# A minibinder for phosphoheptose isomerase, mutation by mutation

The target, phosphoheptose isomerase from Buchnera aphidicola subsp. Acyrthosiphon pisum: MYKKIIFSEFNSASKILKNFLEDKKQIENIQKAAILIAQSFKNEKKVISCGNGGSHCDAVHFSEELTSVYRKKRSGYPAISISDSSYISAVGNDFGYDQIFSRFIQSVGHLGDILLAISTSGNSLNIVRAIEEAKKKKMKVIVLTGNNAGKIKNLSDIEICIPHCGYSDRIQEMHIKIIHILILIIEKEMQKN

The starting minibinder, 90 residues long: GRAEYDALRDRLYARFIALREDHMDLYEAYVDGRATAEEFEALAAQLQDVADRSERAIEAEGGDDEDEHILREMQRVESEAREVARKLRQ

In silico complex, binder last:
């Protein structure tokens, strides 16, 4: 019988969401992030997204819904996740796994592009190196973090942190909610004149 | 008896959920620089009490996989609270 476990997990997720909604700074940063990305698209720039594991899934989900469609048909927006397995294998083997995101950004990132970097711990070395390279390319950096933001605290232009201690799964659930809201606001901004 | 054990188990579960919510609030305060080691230690002590009582109840009257899982979660949250307290004292 698992009903207490099921309720406990939903109660945890609900509490995290409730606390997050009370944090006016985080809500403001979601708005700022979406507007920044939309402005980059209007300037014919692109967004590059990256993350590890479940955060990789979130990064891919973000770029897919921008390039394809979200709720209603519209023009695609220029987004790409760092996800090609042959690329990741080659760079991981030849340069080290800590460079799989930064080397892509070195090759593909341009002035005015946006990096969306996703790390629940804030301590992933390949995310730190991605942020460093994006700064060298004069990109803007948005991060989705968790816990206490870890090593990437204060390294980005916009930080959205889920201040939750424990497993990454509840943080990742918040990240996908934020991603959908970002896409919705980006769409609204792109439809303005 | 069984009814008394079930009532105790339900009270300990409800207390754990409340303490975990308190820990989540306190952790948010910690990230904002507004929490003390003493606050986390006090919370950890309450979590320890709930976990110890739950463990004794399981040992005395038996428990299932759900009871063991909830006990492990009590212990995990206690450990997390103590780790934050240690970081604050550094």
């Amino acid at each position: 019988m698992y009903k207490k476990i099921i309720f406990s997990e939903f109660n945890s997720a609900s509490k995290i969401l409730k606390n997050f909604l009370e944090d006016k700074k985080q809500i403001e940063n979601i708005q700022k992030a979406a507007i920044l990305i939309a402005q980059s698209f209007k300037n014919e720039k692109k967004v590059i997204s990256c993350g590890n594991g479940g955060s990789h899934c979130d990064a891919v989900h973000f770029s897919e819904e921008l390039t394809s469609v979200y709720r209603k048909k519209r023009s695609g927006y220029p987004a790409i996740s760092i996800s090609d397995s042959s690329y990741i294998s080659a760079v991981g083997n030849d340069f080290g796994y800590d460079q799989i995101f930064s080397r892509f950004i070195q090759s593909v990132g341009h002035l005015g592009d946006i990096l969306l970097a996703i790390s629940t711990s804030g301590n992933s070395l390949n995310i730190v190196r991605a942020i460093e390279e994006a700064k060298k390319k004069k990109m803007k950096v948005i991060v989705l973090t968790g816990n206490n933001a870890g090593k990437i605290k204060n390294l980005s232009d916009i930080e959205i942190c889920i201040p939750h201690c424990g497993y990454s799964d509840r943080i990742q659930e918040m990240h996908i909610k934020i991603i959908h809201i970002l896409i919705l606001i980006i769409e609204k901004e792109m439809q303005k004149n | 008896g069984r009814a008394e054990y079930d009532a105790l188990r339900d009270r300990l579960y409800a207390r754990f959920i409340a303490l975990r919510e308190d820990h989540m609030d306190l952790y948010e305060a910690y990230v904002d620089g507004r929490a003390t080691a003493e606050e986390f230690e006090a919370l950890a002590a309450q979590l320890q009490d709930v976990a110890d009582r739950s463990e004794r109840a399981i040992e005395a009257e038996g428990g299932d996989d759900e009871d063991e899982h909830i006990l492990r979660e009590m212990q995990r949250v206690e450990s997390e609270a103590r780790e934050v307290a240690r970081k604050l004292r550094q």

The site combines the target's N-terminal stretch, mostly helical from M1 to D23, with its loops at N147–N148 and P163–Y167. The binder meets it with helices 1 and 3. All structures and binding effects here are computed, and none has been measured. Each variant is compared with the template, the best design so far, and residues belong to the binder unless marked as the target's.

## The contact face of helix 1

What happens when Y13F/Y27F removes two tyrosine hydroxyls? Predicted affinity increases, and this variant becomes the template. Y13 hydrogen-bonds to the backbone of target K4 and S8, whereas F13 rests against target K4, F7 and S8, a patch that may suit a plain ring. F27 keeps the same loop partners, and H23 gains contact with target C165. Neither mutation can be credited alone.

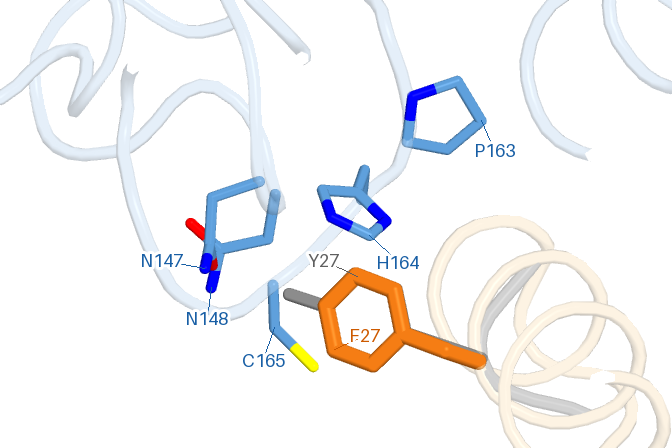
Y27F beside target N147, N148, P163, H164 and C165, with the old side chain gray, the new one orange and target residues blue. The close-ups each come from a single predicted structure, whose polar contacts are dashed; the discussion ignores those that don't recur across predictions.

How does D10Q/E21L/V31T fare? Computed binding goes down sharply. In the template, D10 forms a salt bridge with target K4, E21 hydrogen-bonds to target N11 and lies against K15, and V31 touches target N148 and P163. The variant cannot be placed reliably, so its contacts are unknown, but removing acids beside target lysines is a plausible cost.

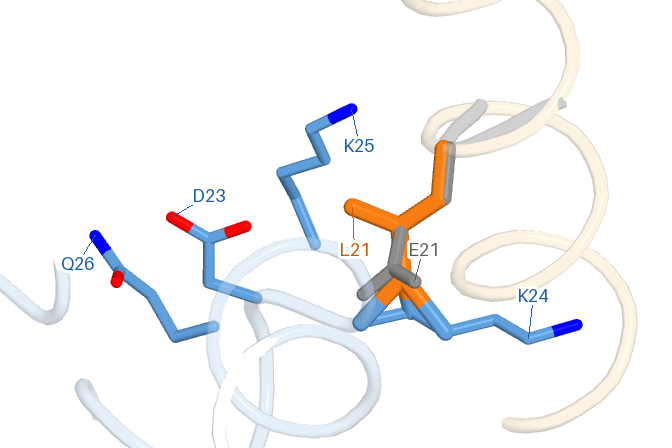
E21L, with the old binder overlaid on the new pose, near target D23, K24, K25 and Q26.

What should we expect from M24E/E66D? Predicted binding is essentially unchanged, and the template stays. M24 lies across target S12, K15 and I16; E24 retains only K15 but hydrogen-bonds to target H164. The shorter D66 loses target M1 and the backbone bonds to target Y2 and I5. Elsewhere, D65 picks up target Y2 and H23 leaves target C165, so gains may offset losses.

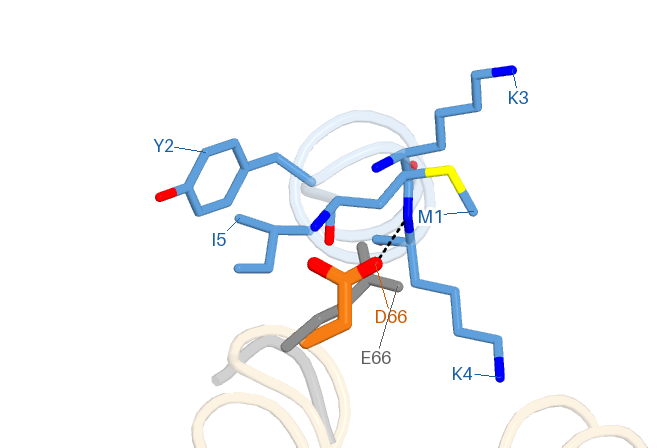
E66D alongside target M1, Y2, K3, K4 and I5.

## Helix 3 and the target's N-terminal helix

Suppose we restore one hydroxyl and alter helix 3, with F27Y/H69Y/E80M? The predicted effect is positive, and all three mutations enter the template. Their partners stay the same: the target loops for Y27, target I5 for Y69 and target C165 for M80, although H23 loses that cysteine. Tyrosine may cover the isoleucine better, and methionine may suit cysteine better than a charged glutamate does, but the contributions are not separated here.

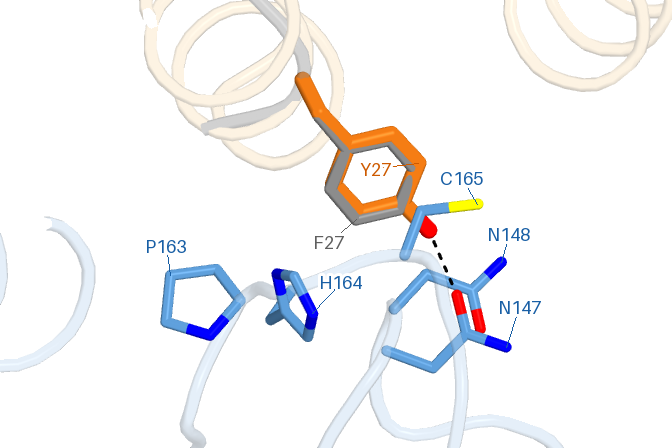
F27Y among target N147, N148, P163, H164 and C165.

Where does E28F/E66D take us? It is predicted to weaken binding. F28 keeps target P163 and adds target N19 and D23. However, E66 hydrogen-bonds to the target backbone from Y2 through I5, and here D66 makes none of those bonds. An acid can cap the exposed amides at the start of a helix; aspartate, which keeps part of that bonding alongside M24E, seems to reach them less dependably.

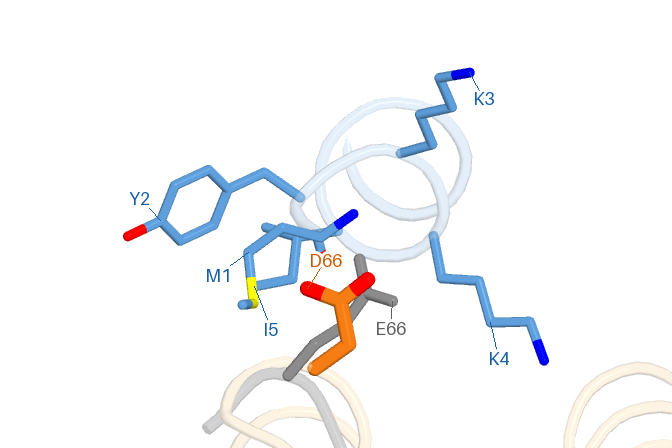
E66D at the target's N-terminus, with M1 through I5 drawn.

And if three side chains shrink, in E21N/D25S/Y69H? Predicted affinity decreases. N21 and H69 keep their partners. S25 hydrogen-bonds to target K15 and N19 but cannot reproduce the aspartate's salt bridge to that lysine, and R20 loses its bond to target N11. The missing charge is a reasonable suspect, though it is not isolated.

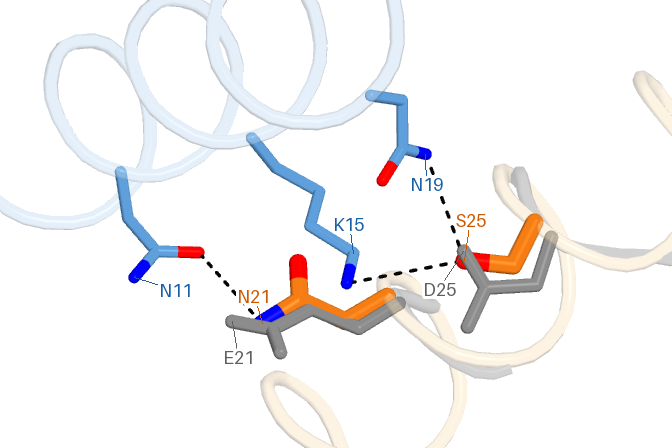
E21N and D25S facing target N11, K15 and N19.

What does Y69K/R76V do? The predicted effect is strongly negative. The template has Y69 against target I5, and R76 both resting on and hydrogen-bonding to target Y167. No trustworthy arrangement emerges for the variant, so we can only infer that lysine suits the nonpolar isoleucine poorly, or that valine cannot reach the target tyrosine.

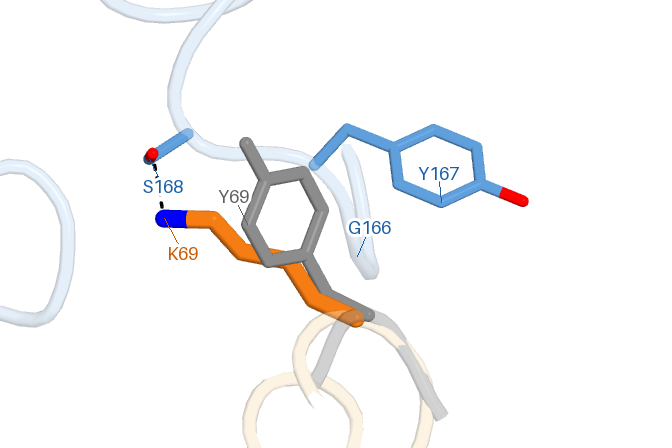
Y69K, with the old binder superimposed on the new pose, near target G166, Y167 and S168.

How about replacing two acids, with D10Q/E66M? This is predicted to diminish binding greatly. Glutamine cannot form D10's salt bridge with target K4, and methionine lacks the oxygens through which E66 holds the target backbone. The modelled complex is too uncertain to show new contacts, but both mutations probably loosen the same end of the target helix.

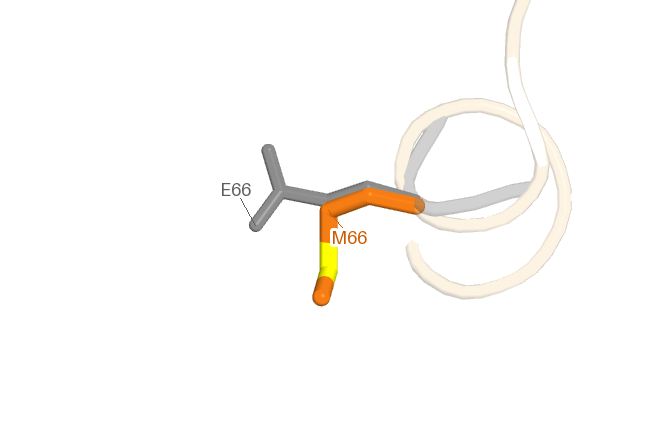
E66M, with the old binder overlaid on the new pose and no target residue near enough to draw.

What follows when R76G alone removes a side chain? Computed binding goes down. The arginine's packing and hydrogen bond with target Y167 disappear, and glycine finds no lasting partner. The loss probably reflects that missing contact, although glycine can also destabilize a helix.

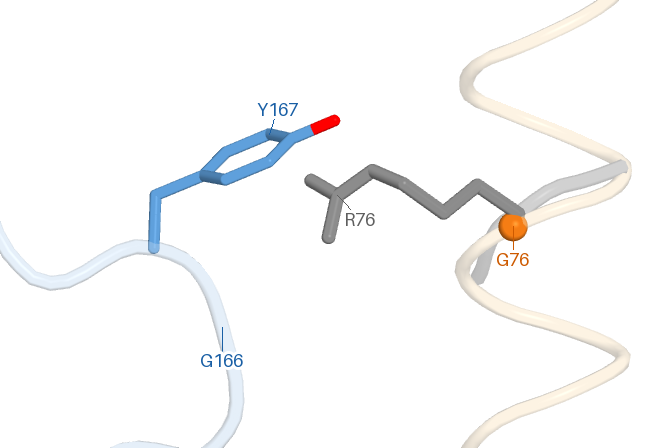
R76G next to target G166 and Y167.

## The middle and far end of helix 1

Which way does R20Q/Y69F move the design? Its predicted effect is negative. R20 hydrogen-bonds to target S8, including its backbone, and to target N11; Q20 bonds to target S12 instead. F69 still meets target I5 without the hydroxyl. The visible change is thus at position 20, where glutamine may lack the reach and donor groups to replace arginine.

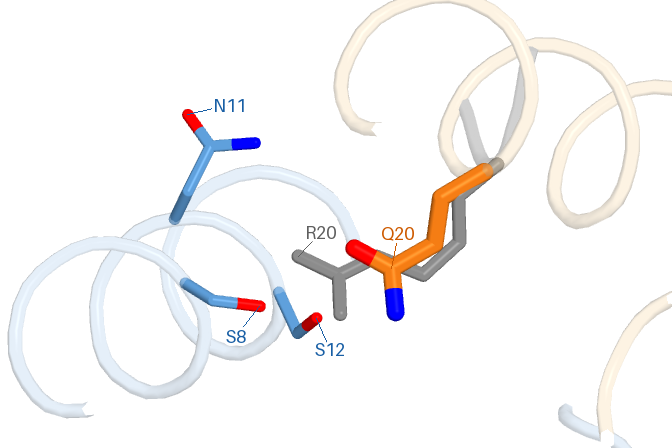
R20Q with target S8, N11 and S12.

What about E21N/M24L? The pair is predicted to weaken binding. N21 retains target N11 and K15, while L24 keeps target K15 and I16 and trades target S12 for H164. R20 also loses its bonds to target N11 and the S8 backbone, and R76 its bond to target Y167. Branched leucine may seat the binder differently, but N21 could contribute too.

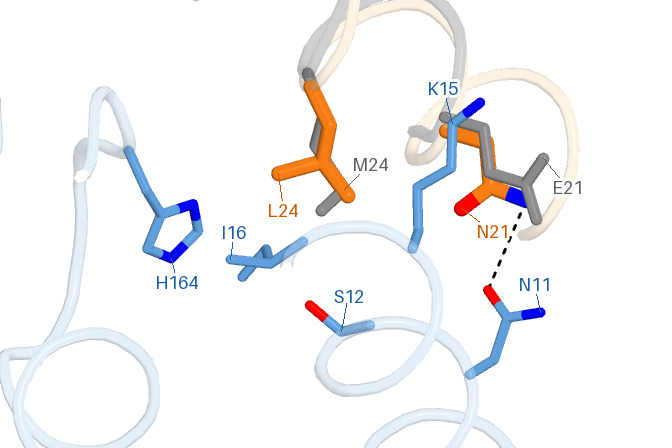
M24L and E21N beside target N11, S12, K15, I16 and H164.

What comes of reversing a charge with D32K? Predicted affinity increases slightly, and K32 joins the template. D32 has no persistent target partner, whereas the lysine forms a salt bridge with target D23. A longer, positive side chain appears to suit this acidic edge of the site.

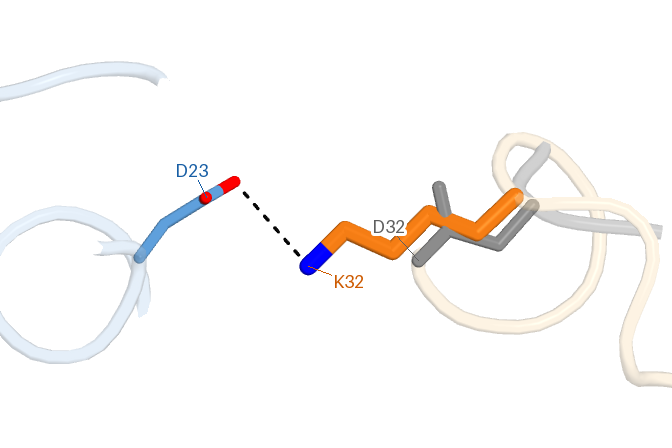
D32K and target D23.

How does this template respond to E21N/M24E/Y69H? Computed binding holds about level, and the mutations are not kept. N21 and H69 retain their partners, while E24 gives up target S12 and gains packing and a hydrogen bond with target H164. I17 loses target F7, and R20 its bond to target N11. The bond to the target histidine appears in both M24E variants and may compensate for such losses.

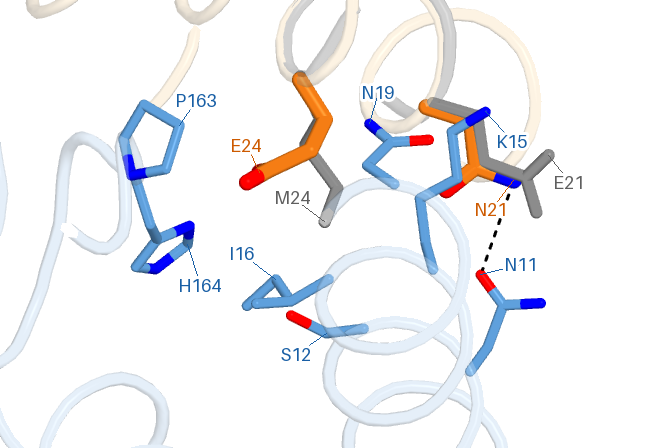
M24E and E21N among target N11, S12, K15, I16, N19, P163 and H164.

## The loop before helix 3

What if D64Y puts a ring in the loop? There is no appreciable predicted effect, so the template stands. D64 only grazes target M1, and Y64 settles on nothing. Elsewhere, R9, Y27 and I70 gain contacts with target K4, N147 and I5 respectively, while I17 loses target F7. Position 64 seems too peripheral to matter much.

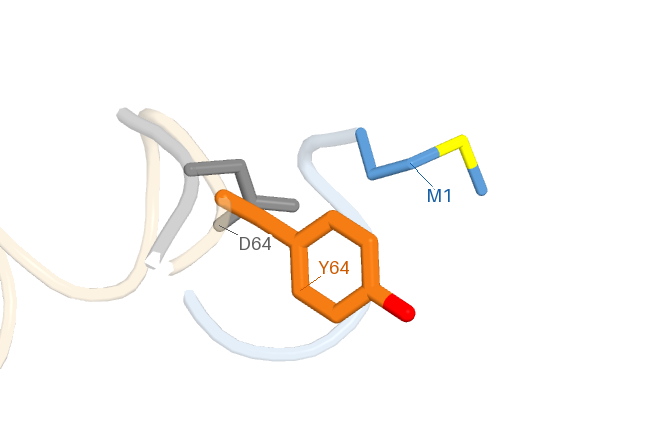
D64Y near target M1.

## Charged positions along helix 1

What is the effect of D25Q by itself? Predicted affinity decreases. The salt bridge to target K15 becomes a hydrogen bond, and the bond to target N19 disappears. Y69 gains a hydrogen bond to target E9, while E66 loses one to the backbone of target Y2. As with S25, a neutral partner for the target lysine seems a poor substitute for an acid.

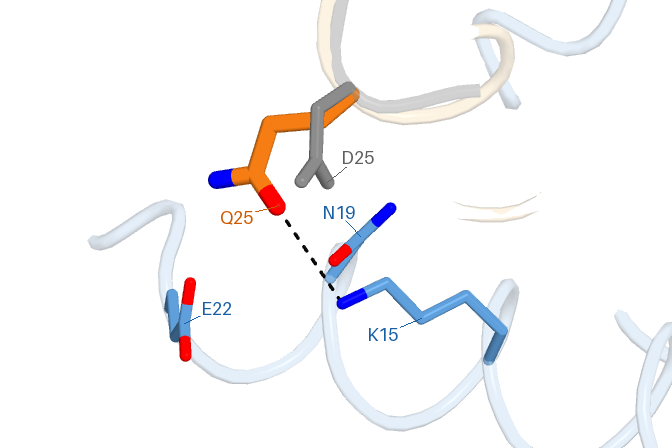
D25Q facing target K15, N19 and E22.

And K32E/Y69V? Computed binding goes down. E32 replaces the salt bridge to target D23 with two negative charges close together, which should repel. V69 still touches target I5 but offers less surface than tyrosine, so either mutation, or both, could be responsible.

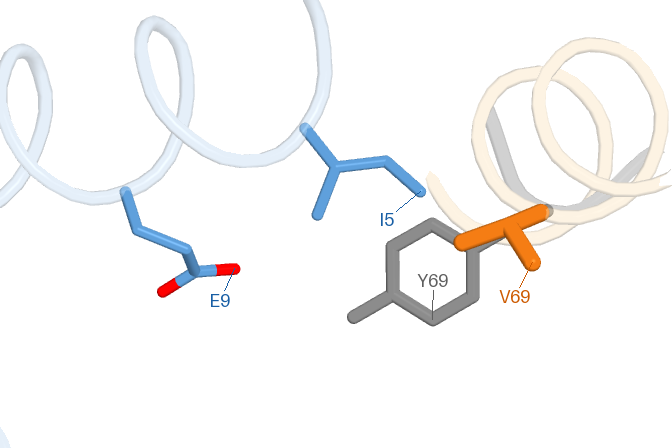
Y69V beside target I5 and E9.

What would you expect of R9Q/D25Y? It is predicted to diminish binding. Position 9 only brushes target K4, before and after. Y25 loses the salt bridge to target K15 and the hydrogen bond to target N19, merely skimming that asparagine and target E22. E21 now pairs with the lysine, but Y27 loses its bond to the backbone of target N148. The pattern again points to aspartate at position 25.

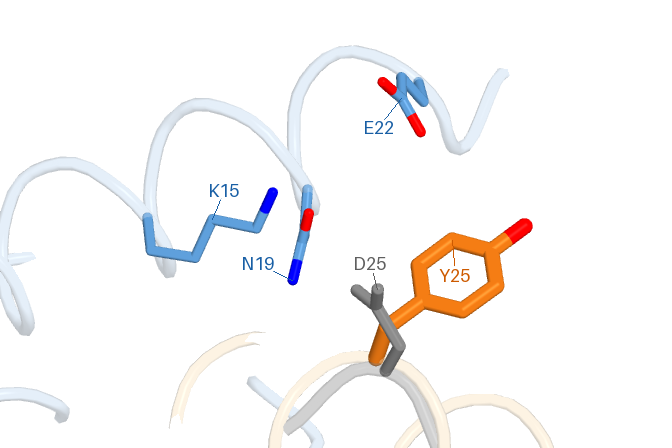
D25Y with target K15, N19 and E22.

## The whole interface

The best design is the template reached with D32K. It carries Y13F/D32K/H69Y/M80 in place of the starting residues, the last through E80M, and its predicted binding is far stronger than the start's, with a confidently modelled interface.

Its sequence: GRAEYDALRDRLFARFIALREDHMDLYEAYVKGRATAEEFEALAAQLQDVADRSERAIEAEGGDDEDEYILREMQRVESMAREVARKLRQ

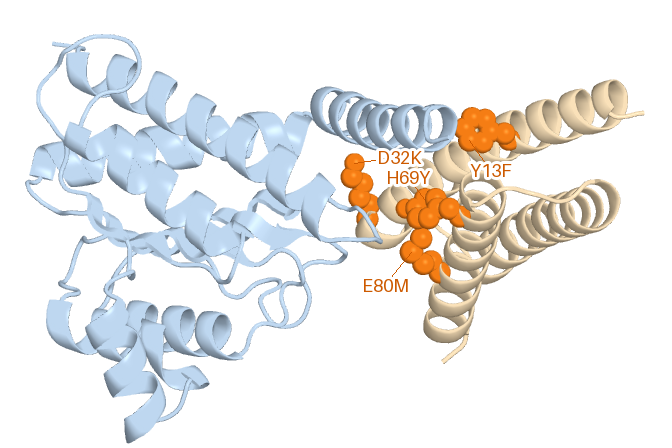
The final complex, with the target pale blue, the binder pale orange and side chains that differ from the start as orange spheres.

So what does this target want? At its N-terminus, the predictions favor acids: D10 for target K4, and E66, long enough to cap the helix. Along that helix they favor nonpolar packing from F13, I17 and M24, hydrogen bonds from R20 to target S8 and N11, and Y69 over target I5. Glutamate at 24 appears tolerated in the combinations tried. Farther along, they favor complementary charges, with D25 facing target K15 and K32 facing target D23. The target loops are covered by Y27, V31, M80 and the long side chain of R76.

The evidence is cleanest for D25, K32 and R76, each tested alone; the other preferences rest on combined mutations or on contacts. The predictions argue against neutralizing the acids at 10, 25 and 66, shortening the arginines at 20 and 76, or placing an acid at 32 beside target D23.